Designing a nanobody against a TusE/DsrC/DsvC family sulfur relay protein

A helical surface where small nonpolar side chains lie among lysines and an arginine poses an awkward chemical problem: covering the hydrocarbon is favorable, but stripping water from the neighboring charges is costly. Such is the site on this target, a TusE/DsrC/DsvC family sulfur relay protein from a Deltaproteobacteria bacterium. The binder is a nanobody (VHH) of 115 residues. All structures and binding outcomes here are computed predictions, and none comes from an experiment.

Target sequence: MPTVEYEGKSFNVDEDGFIDDFNNWNEDWMIYVKSTEGIEELTDEHKKVVEVLQAYYKKNGIAPMVRILSKVTGYKLKYIYELFPSGPGKGACKMAGLPKPTGCV

Starting binder sequence: EVQLVESGGGLVQTGDSLRLSCAASGSTDDFLYEAWFRQAPGKQRELVARVYFGILKEYADFAKVRFTISRDTAKQTVYLQMSSLRPEDTAVYYCAVDVDDRDYWGQGTQVTVSS

Predicted complex (target, then binder):
Amino acid sequence: MPTVEYEGKSFNVDEDGFIDDFNNWNEDWMIYVKSTEGIEELTDEHKKVVEVLQAYYKKNGIAPMVRILSKVTGYKLKYIYELFPSGPGKGACKMAGLPKPTGCV
Amino acid sequence: EVQLVESGGGLVQTGDSLRLSCAASGSTDDFLYEAWFRQAPGKQRELVARVYFGILKEYADFAKVRFTISRDTAKQTVYLQMSSLRPEDTAVYYCAVDVDDRDYWGQGTQVTVSS
């Protein structure tokens, strides 16, 4: 089983580098993903996007469509790419501990 | 085909508490959000509180400390608990839900807070 280690913390990941179990998510995972995304600091806007993704996932068992993410956060897709350079799927959903999206996100 | 009925409004004194209820009927699953709005005479309708996915709560600045939104899924009801009421809270309070990008609104319940 693939693992990543960052600053003394270890996480099991899938073949695409997503955390293997949402229930193993913690703030150390966010810090790891911040480093891989080249994000200098996690702002309140980053945390809002992560919170919305996690809440939706807890309710529905899947990631929201980008339209829903934009509507609930109030952020347009362009701004989400400014916050997460790899975009809402490979960036934001990964940081939120969601599984890799398999369709449109 | 969602119908919303608000209740619990009335005349109260400054400092009192009041709980508003919003009963939903019809298609009762899959709300993107449930919300409370208010409209004072001569003013625009404004958000008081909203809950997304039954989980993520959002409050207007004036409501953050004094008001709490909650829901009872078994009763298909959303509540607004209001504490430390002030005369400026006097308004018609409306329940709203979002289903498939359509907003459904109740008819409103009057809250009047006297000095």
């Amino acid at each position: 089983m693939p693992t990543v280690e960052y600053e003394g913390k270890s996480f099991n990941v899938d073949e695409d580098g997503f955390i293997d179990d949402f229930n193993n998510w913690n703030e150390d995972w966010m810090i790891y993903v911040k480093s891989t995304e080249g994000i200098e600091e996690l702002t309140d806007e980053h945390k809002k996007v992560v919170e919305v993704l996690q809440a939706y996932y807890k309710k529905n068992g899947i990631a929201p469509m980008v339209r829903i993410l934009s509507k609930v956060t109030g952020y347009k897709l362009k701004y989400i790419y400014e916050l997460f350079p790899s975009g809402p799927g490979k960036g934001a959903c990964k940081m939120a501990g969601l599984p890799k999206p398999t369709g449109c996100v | 085909e969602v119908q919303l009925v608000e209740s619990g409004g009335g005349l109260v004194q400054t400092g009192d508490s009041l709980r508003l209820s919003c009963a939903a009927s019809g298609s009762t699953d899959d709300f993107l959000y449930e919300a409370w709005f208010r409209q004072a005479p001569g003013k625009q309708r404004e958000l008081v509180a909203r809950v997304y996915f039954g989980i993520l709560k959002e409050y207007a600045d004036f409501a953050k400390v004094r008001f709490t939104i909650s829901r009872d899924t078994a009763k298909q009801t959303v509540y607004l608990q209001m504490s430390s009421l002030r005369p400026e809270d006097t308004a018609v309070y409306y329940c709203a839900v979002d289903v498939d990008d359509r907003d459904y609104w109740g008819q409103g319940t009057q809250v009047t807070v006297s000095s």

Residues are numbered sequentially along each chain, not by an antibody scheme. Each design is made from the running best and compared with it, beginning with the starting binder.

The complex formed by the target and the binder bearing D101Y is predicted to be much looser than with the running best. In CDR3, D101 forms salt bridges with target R67 and K71. The tyrosine variant cannot be placed reliably on the target, plausibly because a bulky neutral ring cannot replace a carboxylate between those positive charges.

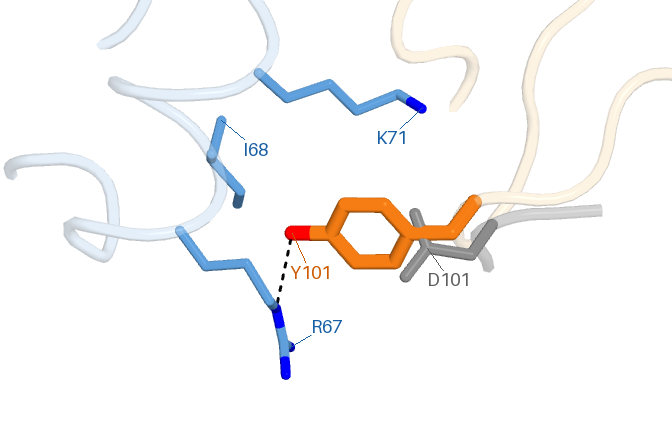
D101Y beside target R67, I68 and K71, with the old side chain gray, the new one orange and target residues blue. The close-ups each come from a single predicted structure, whose polar contacts are dashed; the text follows the consensus of the predictions, so the two can differ.

Assuming the binder acquires F53L, the complex is expected to be far less stable. The CDR2 residue F53 rests against target V52, A55, Y56, K59 and V72. Leucine keeps the nonpolar character but offers less surface and no flat ring, and no dependable binding arrangement emerges with it.

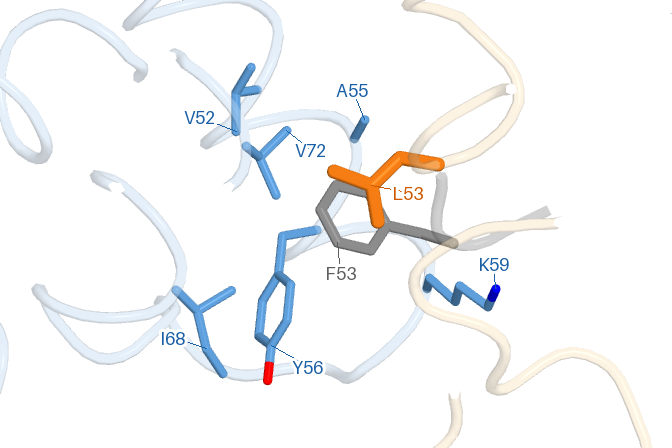
F53L among target V52, A55, Y56, K59, I68 and V72.

With F53I, predicted binding goes down sharply. Isoleucine branches close to the backbone and has a shorter reach than the ring that spans target A55, Y56 and V72, and the binder's position is again uncertain. Together with the leucine result, this suggests that hydrophobicity alone is not enough here.

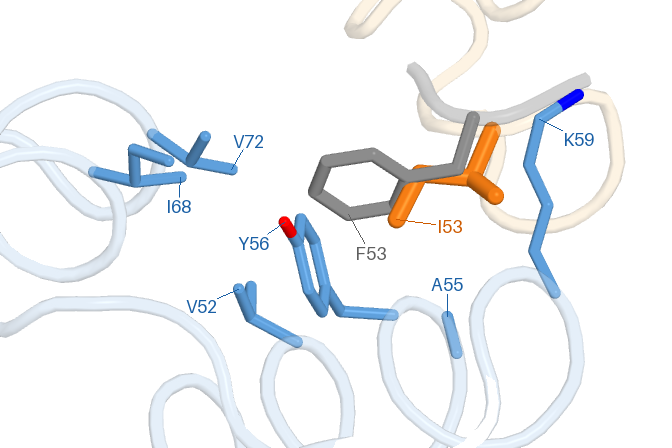
F53I among target V52, A55, Y56, K59, I68 and V72.

The Y52F/F53V/I55V/L56F form of the binder is predicted to grip the target much less tightly. Around F53 in CDR2, binder Y52 touches target V72, binder I55 lies against target A55, K58 and K59, and binder L56 meets target V52. The reshaped loop is still nonpolar but finds no convincing fit. Losing the F53 ring could be enough, though the changes cannot be separated.

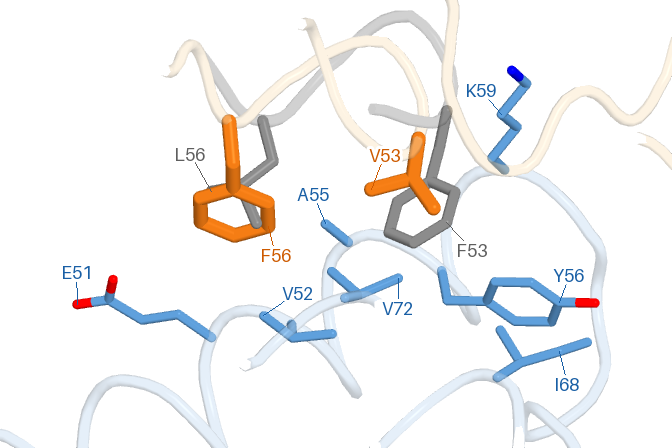
F53V and L56F near target E51, V52, A55, Y56 and V72.

Once Y52R/F53A is introduced, the modelled interaction weakens greatly. Both original rings contact target V72. Alanine removes most of one side chain, while arginine brings positive charge toward a surface already rich in lysine. Either could hurt, and the resulting structure is too uncertain to say which does.

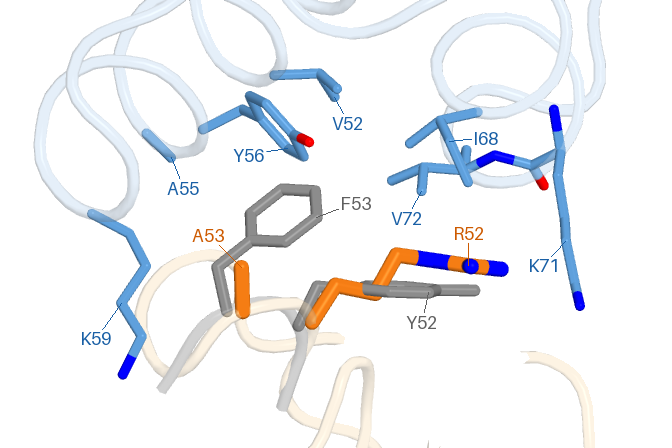
F53A and Y52R overlaid on the earlier design's pose, near target V52, Y56, K71 and V72.

F53N/I55K/L56A/D98S is predicted to strongly disfavor complex formation. The CDR2 side chains that cover target V52, A55 and Y56 become polar, charged or small, and CDR3 gives up the carboxylate that pairs D98 with target K71. Nonpolar contact and charge pairing probably suffer together, and no clear binding mode remains.

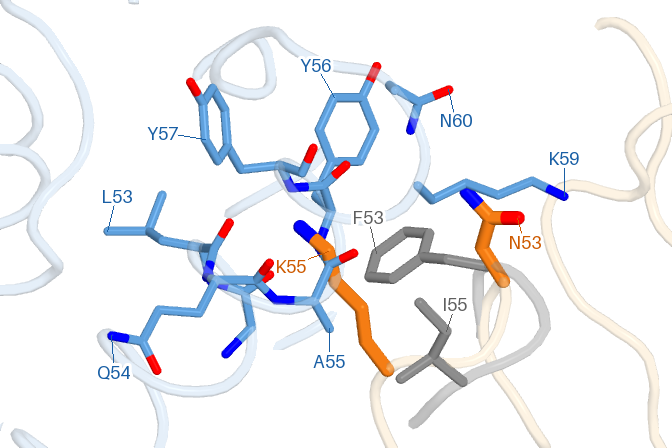
F53N and I55K overlaid on the earlier design's pose, near target V52, A55, Y56 and K59.

With D101G, the computed complex is looser than with the running best. Glycine only grazes target K71, and the aspartate's salt bridges to target R67 and K71 are gone. Since removing the side chain also hurts, bulk alone is unlikely to explain the tyrosine result, and the charge appears to matter.

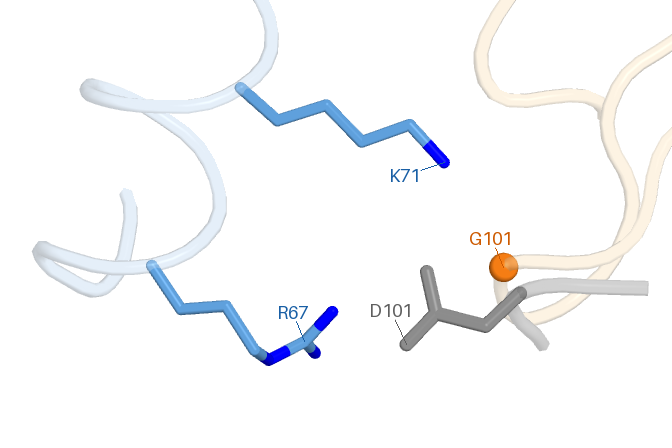
D101G beside target R67 and K71.

If the binder acquires L56M, the complex is expected to be less stable. Binder L56 sits against target V52, whereas the methionine variant has no trustworthy placement. A longer, more flexible chain may cost more to hold still than branched leucine does.

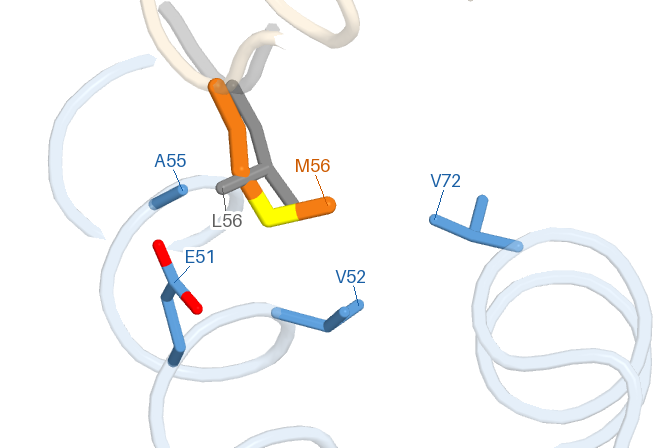
L56M near target E51, V52, A55 and V72.

With Y52L, predicted binding goes up. Leucine keeps the tyrosine's contact with target V72, and the differences appear elsewhere. Binder R50 gains a hydrogen bond to the backbone of target V72, and binder D29 gains a backbone hydrogen bond with target K59. The smaller side chain may let the binder settle differently, although R50 also comes close to the like charge of target K48. This design becomes the running best.

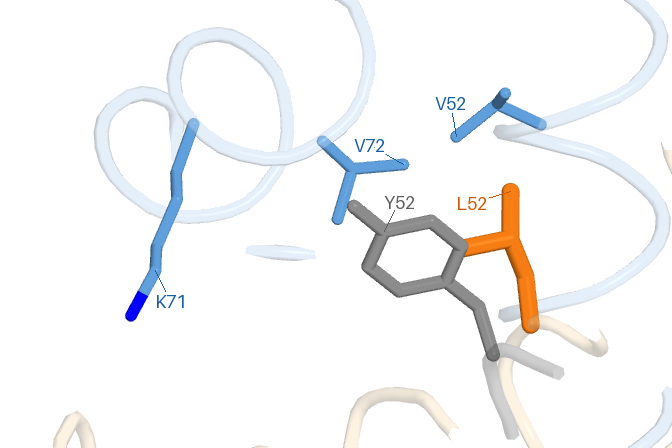
Y52L near target V52, K71 and V72.

The V99L/D101E form is predicted to grip the target more tightly. In CDR3, E101 keeps the salt bridge to target R67, lies against target R67 and I68, and has a backbone hydrogen bond with target K71 in place of a salt bridge. Binder D103 now pairs with that lysine, while binder L32 shifts from it to target I68. Position 99 makes no lasting contact before or after, so glutamate's extra reach is the likelier cause, though it is not tested alone. Both changes join Y52L in the running best.

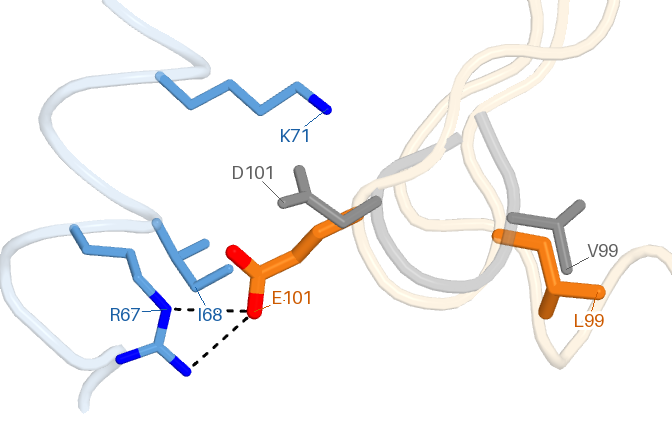
D101E and V99L with target R67, I68 and K71.

Once L32F/L52Y is introduced, the modelled interaction weakens greatly. In CDR1, F32 adds target K71 to the leucine's contacts with target I68 and V72, and binder D30 gains a salt bridge to target K59. The restored Y52 still touches target V72, but binder R50 loses its hydrogen bond there and binder F53 leaves target V52. The new contacts apparently do not repay the rearrangement.

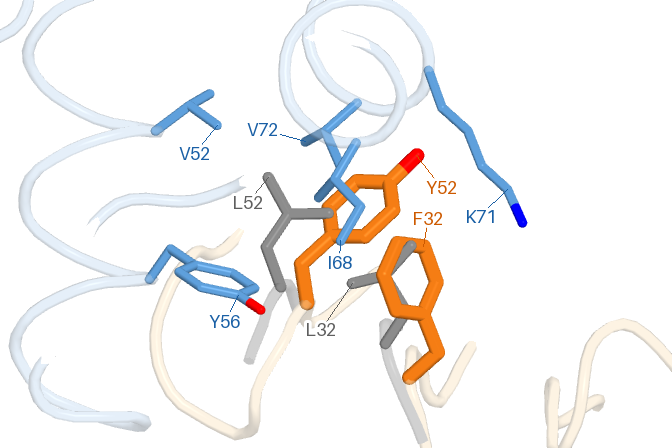
L32F and L52Y near target V52, Y56, I68, K71 and V72.

D29E/L52K/I55P/L56F is expected to strongly disfavor complex formation. Lysine puts a charge where binder L52 meets target V72, and proline constrains the backbone where binder I55 lies along the target helix. The other changes alter binder D29, hydrogen-bonded to target K59, and binder L56, now against target E51, V52 and A55. Without a reliable structure, no single cause stands out.

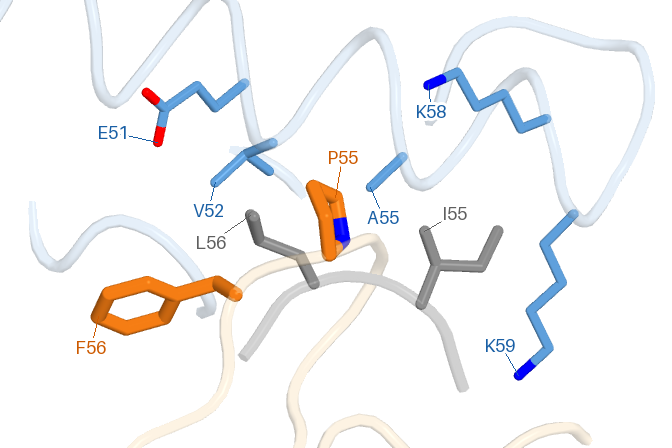
L56F and I55P near target E51, V52, A55, K58 and K59.

The binder bearing D29V/L52F/L56Q/D103Y forms a much looser predicted complex than the running best. Tyrosine cannot keep the salt bridge from binder D103 to target K71, and glutamine puts an amide where leucine covers target V52 and A55. The residues facing target K59 and V72 change too. The binder's placement is unresolved, so these are only possible causes.

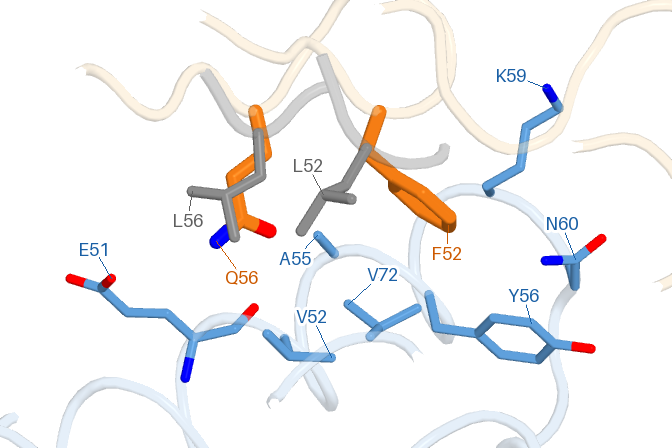
L56Q and L52F overlaid on the earlier design's pose, near target E51, V52, A55 and V72.

Assuming the binder acquires L32F alone, the complex is expected to be far less stable. Binder L32 fits against target I68 and V72, and the phenylalanine variant has no well-defined docking. In this background, the larger ring seems hard to accommodate even with leucine kept at binder position 52.

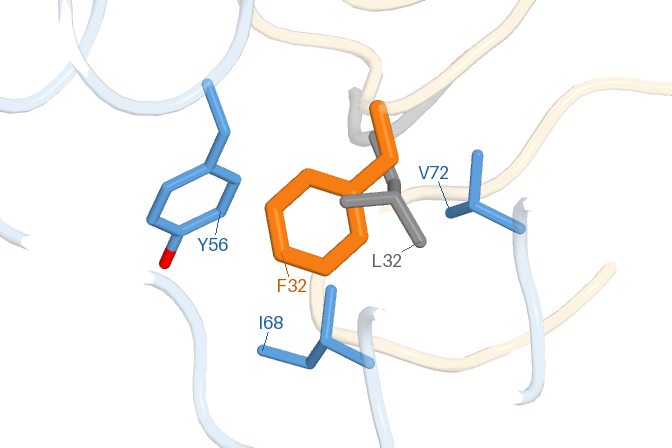
L32F near target Y56, I68 and V72.

With F53W/I55W/L56W/D103R, computed binding drops steeply. The tryptophans probably crowd the CDR2 face that covers target V52, A55 and Y56, and arginine puts a like charge where binder D103 pairs with target K71. No credible arrangement is found to confirm either explanation.

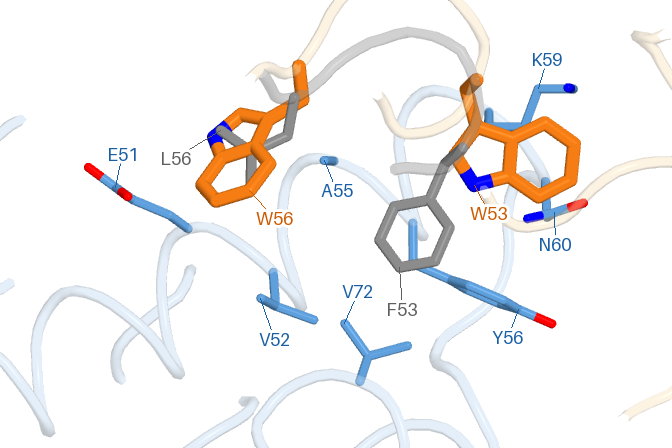
F53W and L56W overlaid on the earlier design's pose, near target V52, A55, Y56, K59 and V72.

The D29Y/I55D form is predicted to grip the target less tightly. Binder position 29 loses its backbone hydrogen bond with target K59, and position 55 lets go of target A55, K58 and K59, although binder D30 gains a salt bridge to K59. The new aspartate pairs steadily with neither lysine, which suggests that this spot offers their hydrocarbon stems more than their charged tips.

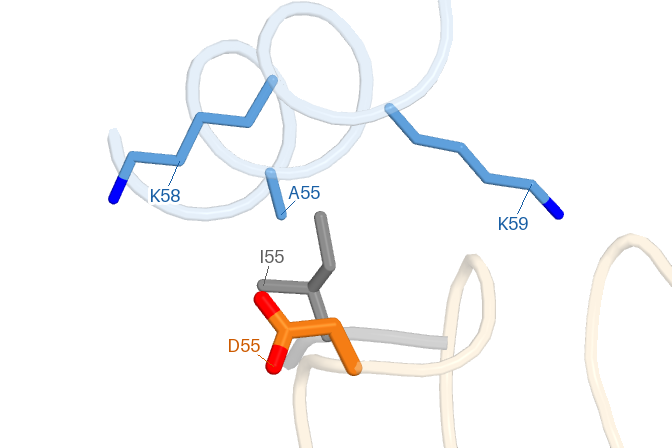
I55D beside target A55, K58 and K59.

Once L52Y/L56F/E58D/E101D is introduced, the modelled interaction weakens greatly. Binder Y52 keeps target V72, but F56 trades target A55 for K48, and D58 loses the glutamate's faint contact with target K48 and V52. The shorter D101 pairs with target K71 and gives up target R67 and I68. Binder L32 also leaves target I68 and V72, and framework R71 nears the like charge of target K59. The damage may be spread across the interface.

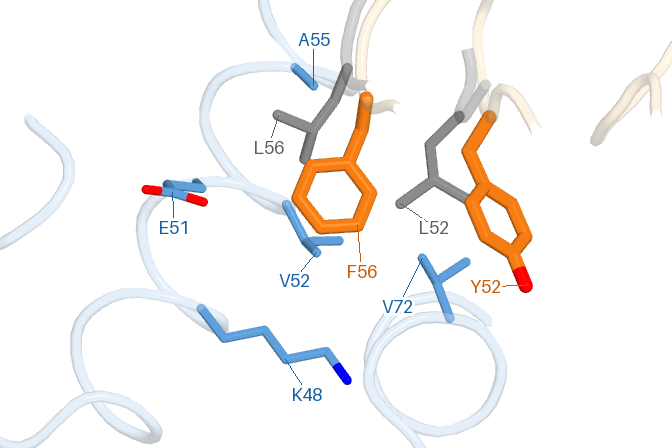
L56F and L52Y near target K48, E51, V52, A55 and V72.

L32F/L52Y/D98E/D103T is predicted to favor complex formation. Binder F32 contacts target I68, K71 and V72, binder Y52 stays on target V72, and binder D30 gains a salt bridge to target K59. In CDR3, E98 keeps the salt bridge to target K71, while T103 makes no lasting contact. Binder R50 loses both its hydrogen bond and its closeness to target K48, and binder L56 leaves target A55. All four changes are carried forward.

This design differs from the L32F/L52Y design only by D98E/D103T, so that pair accounts for the reversal. Perhaps a single longer acid serves target K71 better once a ring lies against the lysine, but the contacts do not settle this.

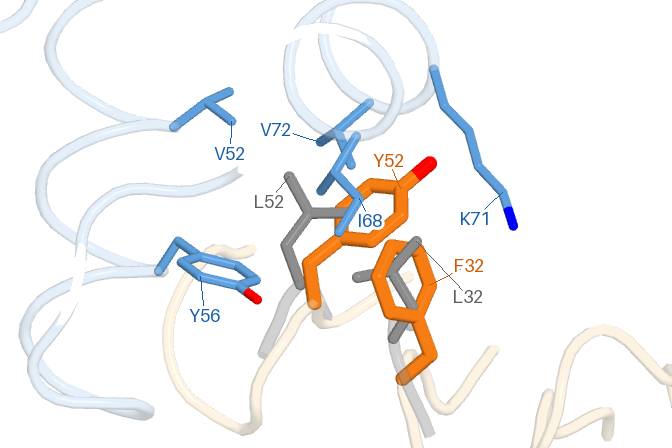
L32F and L52Y, from L32F/L52Y/D98E/D103T, near target V52, Y56, I68, K71 and V72.

That design is the best overall, with predicted binding far better than at the start and a confidently modelled interface. It carries L32F/D98E/V99L/D101E/D103T, and position 52 is back to tyrosine.

Final binder sequence: EVQLVESGGGLVQTGDSLRLSCAASGSTDDFFYEAWFRQAPGKQRELVARVYFGILKEYADFAKVRFTISRDTAKQTVYLQMSSLRPEDTAVYYCAVELDERTYWGQGTQVTVSS

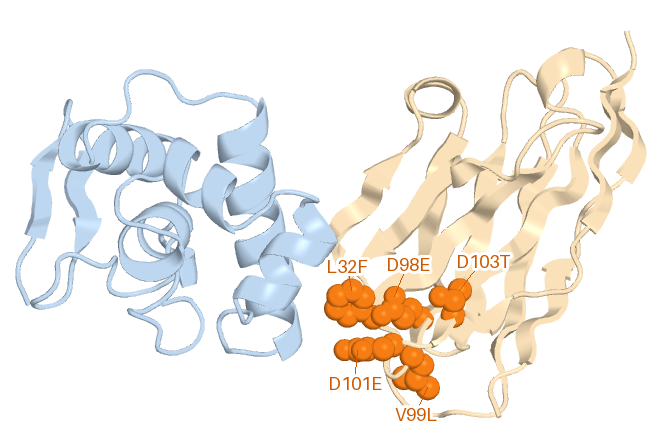
The whole final complex, with the target pale blue, the binder pale orange and side chains that differ from the start as orange spheres.

The predictions favor a binder with a nonpolar center and acidic side chains around it. At the center, binder position 53 wants phenylalanine against target A55, Y56, K59 and V72. Beside it, branched nonpolar side chains are favored, with binder I55 along target A55, K58 and K59 and binder L56 on target V52. Binder position 52 covers target V72 with leucine or tyrosine, and position 32 covers target I68 and V72 with leucine or phenylalanine. These choices depend on each other and on CDR3, since F32 is favored only in the company of Y52, E98 and T103. Around the center, the preferred design pairs binder D30 with target K59, binder E98 with target K71 and binder E101 with target R67.

The predictions argue against an aliphatic replacement for binder F53, methionine at position 56 and loss of the acid at position 101. Less directly, because the evidence comes from combined changes, they also discourage charge at binder positions 52 and 55, proline at 55, and aromatic or polar side chains at 56.